The target is the bacterial ribonuclease VapC.

Target sequence: MTVGGYLLDTNIVSELRRKRPEPKLLQWFEAVDDDQLYLSVLTTGEIRRGISRVKDPEKQKELSDWLEITLLPWLGSHLLSVDRHVADVWGNLCGIADRPLPTIDSLLAATAMAHHLALVTRNTSDFQFPELPIINPWDSNLR

Starting minibinder: EEDETEEEREEEKEELRRKIRLAFVKIIAAAYSFFTNFDDDDEDFNRFMRELNGSLDEYNDLRREYAERFA

This is the structural model for those sequences.
């Protein structure tokens, strides 16, 4: 089956905030339409964790409102849940593995597999699963 | 001459698409990086919120421009 799009590993997205992001990464994003890009609810969960650490209650509320009212609706269908289908894929993946899998990484992998997406990550060694297409934009051939 | 005009239009269309692609990703990157690394400084907080909302407005403006010019 062909790949229906790209699920972004969280660390790929943080690279774009550097003062001089890697040119190969920028080139990759220039070539991929935004309607092909997806995020996991695990990434927005990390955003919520950051908001929960904010000590000023008024700032925390403003950030929480921004997340819930602005960002999540704007993401819309780009945001993929860990639903029953993903959980079934994840359970099988963990069951056939020779050793315990890191939970967040394996859930991310299972999300990509369940939705027929390629996983975009710099750390390809953590995602060596037989039916998971992996793209490392630092080594991409999309040119 | 008409072919040159059509070529210029296609180049403008592709340039706008590239801007949209990068703008989309930059919104996500900004949200992730700022919310995961925020340090409670009031002036940085207010500037950050303006930048986030401004980035969303820029993306939406680019998408509207694309639809008006090339849809």
């Amino acid at each position: 089956m062909t790949v229906g799009g790209y699920l972004l590993d969280t660390n790929i997205v943080s690279e774009l905030r550097r003062k001089r992001p890697e040119p190969k990464l920028l080139q990759w994003f220039e070539a991929v339409d935004d309607d092909q890009l997806y995020l996991s609810v695990l990434t927005t969960g990390e955003i919520r964790r950051g908001i929960s650490r904010v000590k000023d209650p008024e700032k925390q509320k403003e950030l929480s409102d921004w997340l819930e009212i602005t960002l999540l609706p704007w993401l819309g269908s780009h945001l993929l849940s860990v639903d029953r289908h993903v959980a079934d894929v994840w359970g099988n993946l963990c069951g056939i593995a020779d050793r315990p899998l890191p939970t967040i990484d394996s859930l991310l992998a299972a999300t990509a597999m369940a939705h027929h997406l390629a996983l975009v990550t710099r750390n390809t060694s953590d995602f060596q699963f037989p039916e998971l297409p992996i793209i490392n934009p630092w080594d991409s051939n999309l040119r | 001459e008409e072919d040159e005009t059509e070529e210029e239009r296609e180049e403008e269309k592709e340039e706008l698409r590239r801007k949209i692609r990068l703008a989309f990703v930059k919104i996500i990157a900004a949200a992730y990086s700022f919310f995961t690394n925020f340090d409670d400084d009031d002036e940085d907080f207010n500037r950050f919120m303006r930048e986030l909302n401004g980035s969303l407005d820029e993306y939406n403006d680019l998408r509207r421009e694309y639809a008006e010019r090339f849809a």

All structures and binding effects here are computed from modelled complexes, not measured.

Problem: Binder R17 forms a salt bridge with target D33, while V25 and A29 lie against target V13, L16, R17 and F29. What follows from swapping R to M at position 17, V to I at 25 and A to L at 29?

Solution: The variant is expected to reduce affinity. It cannot be placed reliably, though the larger side chains may crowd a close fit.

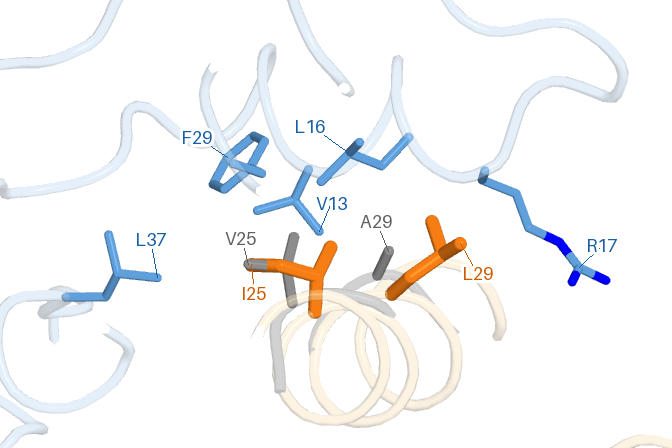
Swaps at 25 and 29 near target V13, L16 and F29, with old side chains gray, new ones orange and target residues blue. Throughout, dashed lines are the polar contacts of just the one model drawn; the text counts only contacts that most of the models share.

Problem: Binder F24 and L56 both touch target W74, and F38 touches target V54 and K59. What about F to L at position 24, F to A at 38 and L to A at 56?

Solution: This is predicted to be strongly deleterious. No dependable pose emerges; perhaps too much nonpolar surface goes at once.

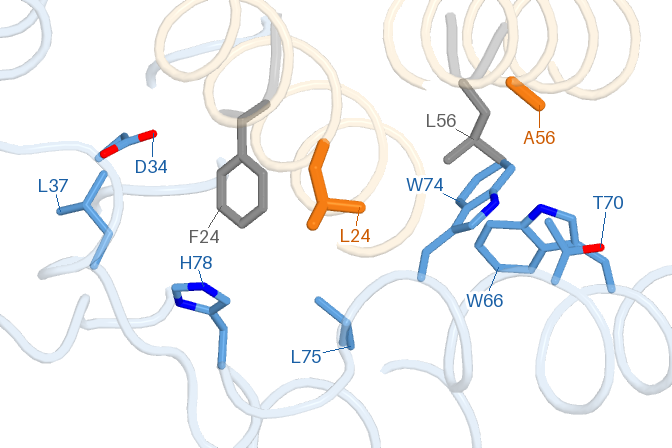
Swaps at 24 and 56 near target L37, W66 and W74.

Problem: Binder F24, I27 and L56 surround target W74. How do F to L at position 24, I to W at 27 and L to M at 56 fare?

Solution: Expected affinity drops sharply. The binding mode is uncertain, but tryptophan may be too bulky here.

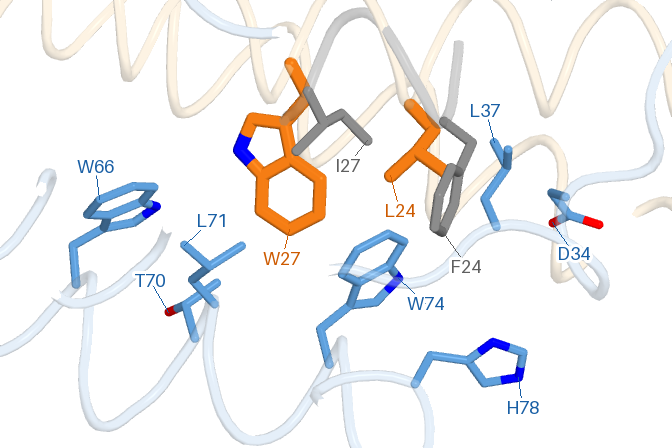
Swaps at 24 and 27 around target W74.

Problem: Binder R21 pairs with target D33, D41 grazes target K59, and F45 rests on target K59, E62 and L63. What of R to L at position 21, D to S at 41 and F to Y at 45?

Solution: The prediction is deleterious. Y45 gains a hydrogen bond to target E62, but L21 loses the salt bridge and a bond to the target's E30 backbone, which may matter more.

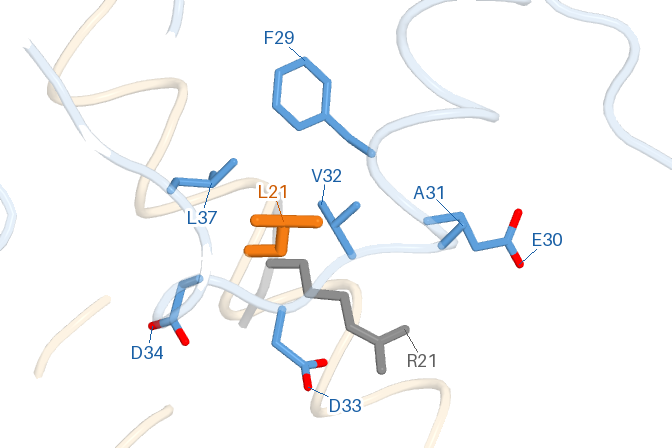
R to L at position 21 beside target E30, V32 and D33.

Problem: Binder I20 grazes target D34, F24 meets target D34, L37, W74 and H78, and L52 covers target W66. What if we swap I to M at position 20, F to Y at 24 and L to G at 52?

Solution: Affinity is expected to fall. M20 finds no stable partner, Y24 loses target H78, and G52 hardly reaches target W66. Glycine may also loosen the helix.

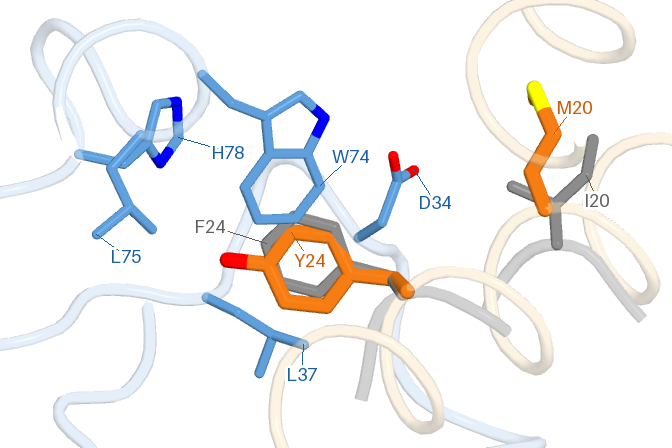
Swaps at 20 and 24 near target D34, W74 and H78.

Problem: Binder F35 sits on target I47, I51, L63 and W66; L56 and Y59 touch target W74, with Y59 also hydrogen-bonding to target D34. What comes of F to D at position 35, L to F at 56 and Y to R at 59?

Solution: They are expected to reduce affinity greatly. There is no trustworthy pose, but charges on nonpolar surfaces are a plausible cost.

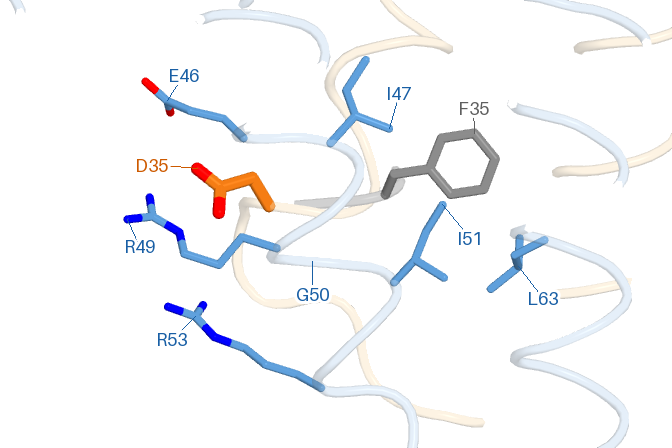
F to D at position 35, overlaid on the earlier pose, near target I47, I51 and L63.

Problem: Binder R21 pairs with target D33, F24 spans target D34, L37, W74 and H78, and Y32 hydrogen-bonds to target E46. What about R to N at position 21, F to A at 24 and Y to M at 32?

Solution: This variant is expected to enhance affinity and replaces the start as the working design. N21 hydrogen-bonds to the target backbone at E30, V32 and D34, A24 retains target W74, and M32 reaches target V13 and I47. Binder F34 takes over the patch F35 held. The backbone bonds and repacking probably help, though no swap is isolated.

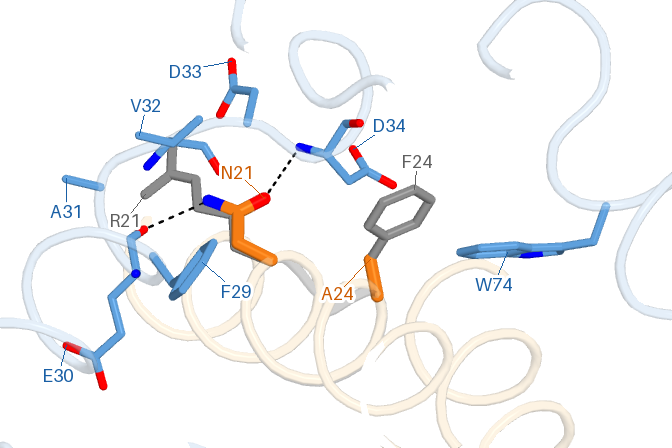
Swaps at 21 and 24 near target E30, V32, D34 and W74.

Problem: Binder L22 touches target E30, F38's backbone bonds to target K59, and M49 lies on target E62 and L63. How do L to V at position 22, F to H at 38 and M to L at 49 compare?

Solution: They are predicted to be highly deleterious. Without a reliable pose, contacts cannot say why.

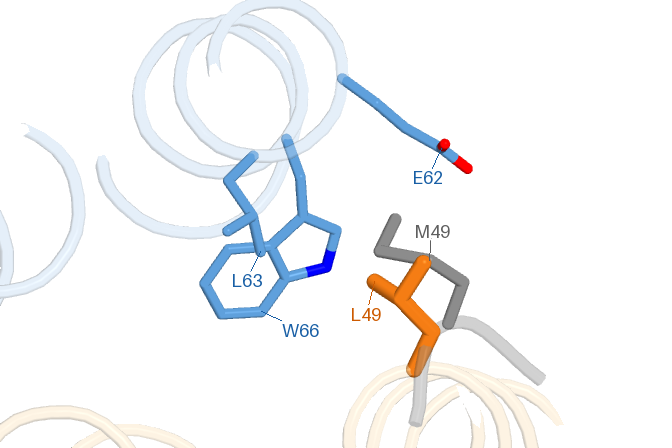
M to L at position 49 near target E62, L63 and W66.

Problem: Binder I27 touches target W74, F38 bonds to target K59, and E51 pairs with target R17. What follows I to M at position 27, F to Y at 38 and E to L at 51?

Solution: A large loss of affinity is predicted. M27 shifts to target W66, Y38 shifts to target V54, and the salt bridge disappears. The new contacts seemingly fail to replace the old.

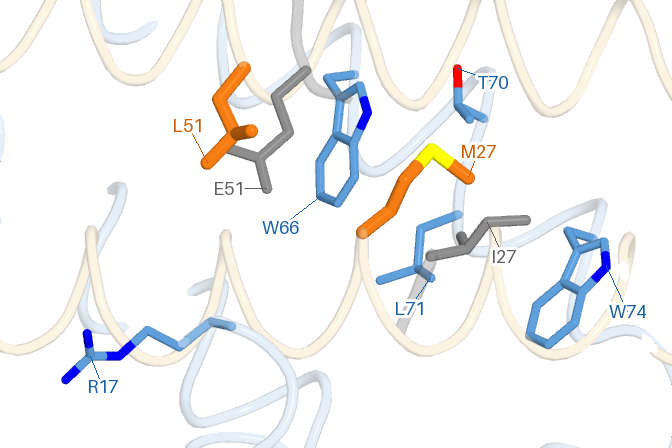
Swaps at 27 and 51 with target R17, W66 and W74.

Problem: Binder N21 grips the target backbone, F34 covers target I47, I51, L63 and W66, and F35 touches target T10 and E46. What of N to R at position 21, F to M at 34 and F to A at 35?

Solution: The combination is expected to reduce affinity. M34 adds target L67, while A35 only brushes target G50. R21 regains its salt bridge but loses bonds to the target backbone at V32 and D34, the likely cost.

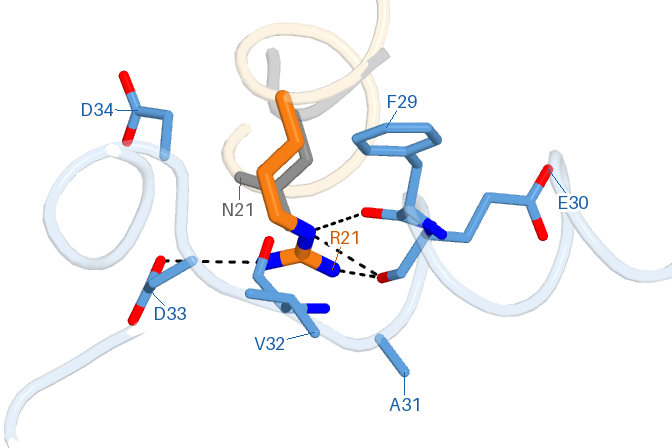
N to R at position 21 beside target V32, D33 and D34.

Problem: Binder M32 and F34 both contact target I47, and Y59 contacts target D34 and W74. What happens with M to Q at position 32, F to M at 34 and Y to S at 59?

Solution: Predicted affinity falls steeply. Placement is uncertain, but the two polar replacements may sacrifice hydrophobic packing.

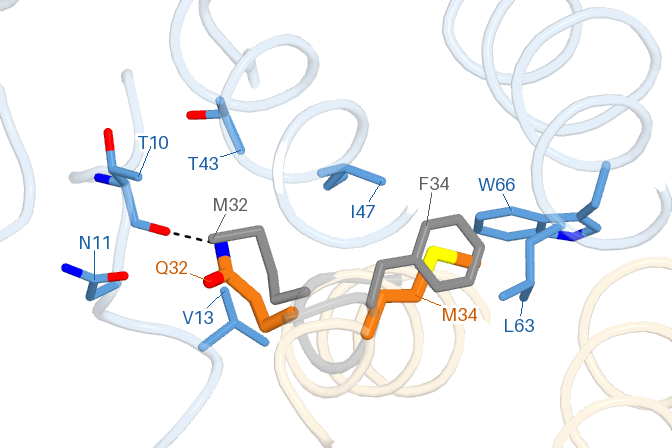
Swaps at 32 and 34 near target V13, T43, I47 and L63.

Problem: Binder L22 touches target E30, A31 touches target W66 and L71, and D39 bonds to the target backbone at K55 and D56. What about L to Y at position 22, A to G at 31 and D to N at 39?

Solution: The modelled effect is strongly deleterious. No convincing complex forms; glycine may weaken the helix, and asparagine may accept those bonds less well.

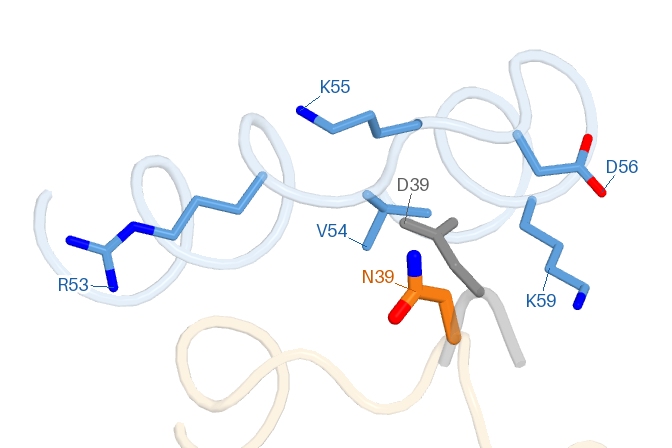
D to N at position 39, overlaid on the earlier pose, beside target K55 and D56.

Problem: Binder F34 touches target L63 and W66, D39 holds the target's K55 loop, and F45 meets target K59, E62 and L63. How do F to L at position 34, D to Q at 39 and F to I at 45 fare?

Solution: They are expected to reduce affinity. L34 loses target W66, I45 trades target E62 for V54, and Q39 lets go. Binder F38 and D42 also lose their bonds to target K59, suggesting a loosened polar network.

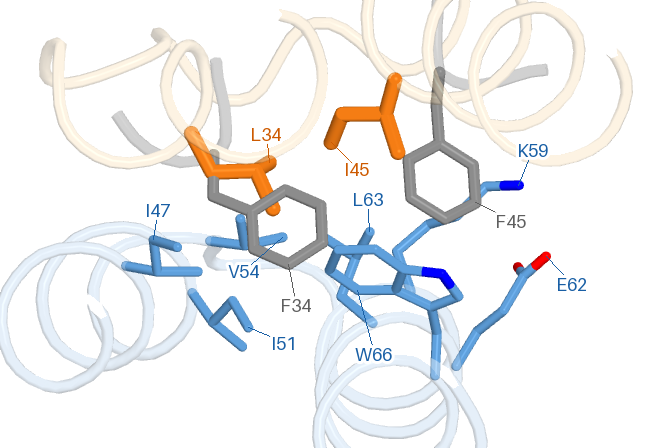
Swaps at 34 and 45 near target I47, K59 and L63.

Problem: From those same contacts, what comes of F to N at position 34, D to Q at 39 and F to E at 45?

Solution: This is predicted to be severely deleterious. The pose is unresolved, but polar groups probably suit the greasy surface around target L63 poorly.

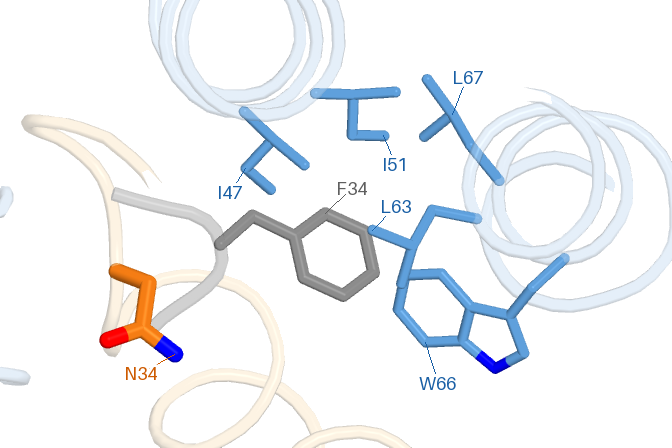
F to N at position 34 near target I47, L63 and W66.

Problem: Binder F34 covers the target's I47 patch, F35 touches target T10 and E46, and R63 pairs with target D34. What of F to M at position 34, F to A at 35 and R to K at 63?

Solution: Predicted to be beneficial, this becomes the working design. M34 trades target I51 for L67, A35 skims target G50, and K63 keeps the salt bridge. Flexible methionine may fit the patch well. The same swaps at 34 and 35 lost alongside R21, which suggests N21 matters, although K63 could also contribute.

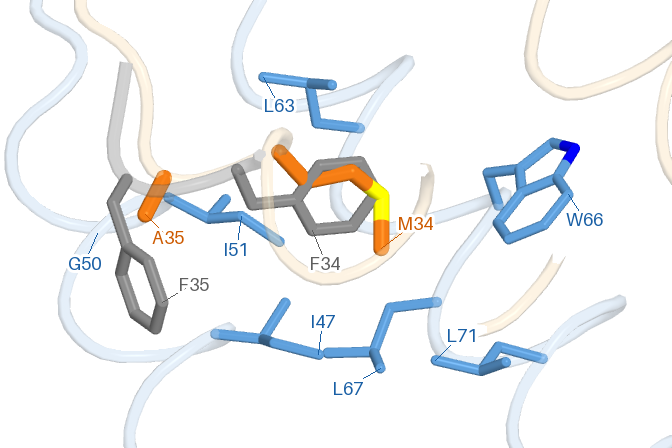
Swaps at 34 and 35 near target I47, G50 and L67.

Problem: Binder I27 touches target W74, S33 hydrogen-bonds to target R17, and N46 has no consistent partner. What follows I to V at position 27, S to G at 33 and N to R at 46?

Solution: The swaps are expected to enhance affinity and are kept. V27 retains target W74, G33 nearly loses target R17, and R46 forms a salt bridge with target E62 that may outweigh the lost bond.

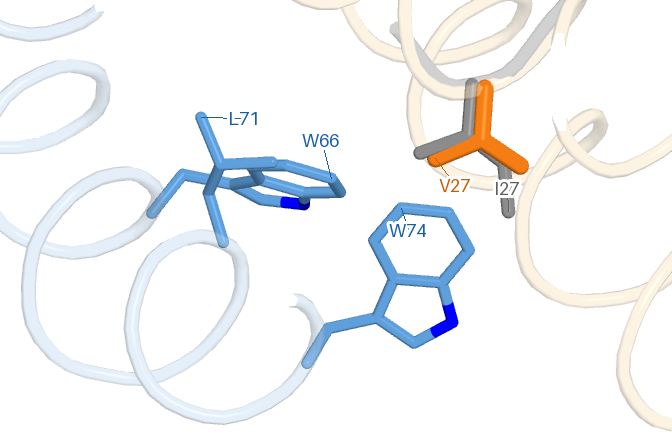
I to V at position 27 near target W66, L71 and W74.

This last variant is the best overall, predicted to bind far better than the start: EEDETEEEREEEKEELRRKINLAAVKVIAAAMGMATNFDDDDEDFRRFMRELNGSLDEYNDLKREYAERFA

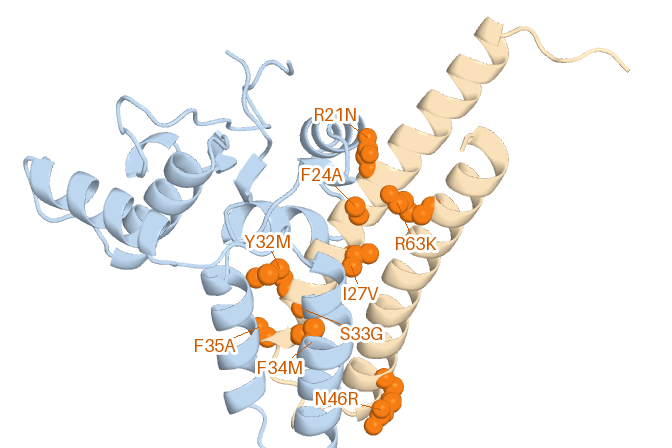
The final complex, with the target pale blue, the binder pale orange and changed side chains as orange spheres.

The predictions favor a nonpolar core with polar anchors around it, though grouped swaps leave individual roles inferred. Medium-sized hydrophobic side chains at binder positions 27, 28, 49, 52 and 56 cover target W66 and W74. Methionines at 32 and 34 meet target I47, compact V25 and A29 fit target L16, and aromatic F38 and F45 lie on target L63.

At the edges, the models favor binder N21 and D39 for hydrogen bonds to target backbone, and Y59 for one to target D34. Opposite charges pair binder D42, R46, E51 and K63 with target K59, E62, R17 and D34, respectively.

Alanine can suffice at 24 and 35. The predictions argue against extra bulk at 27 or 29, strongly polar groups at 32, 34, 35 or 45, and giving up the anchors at 21, 39, 51 or 59.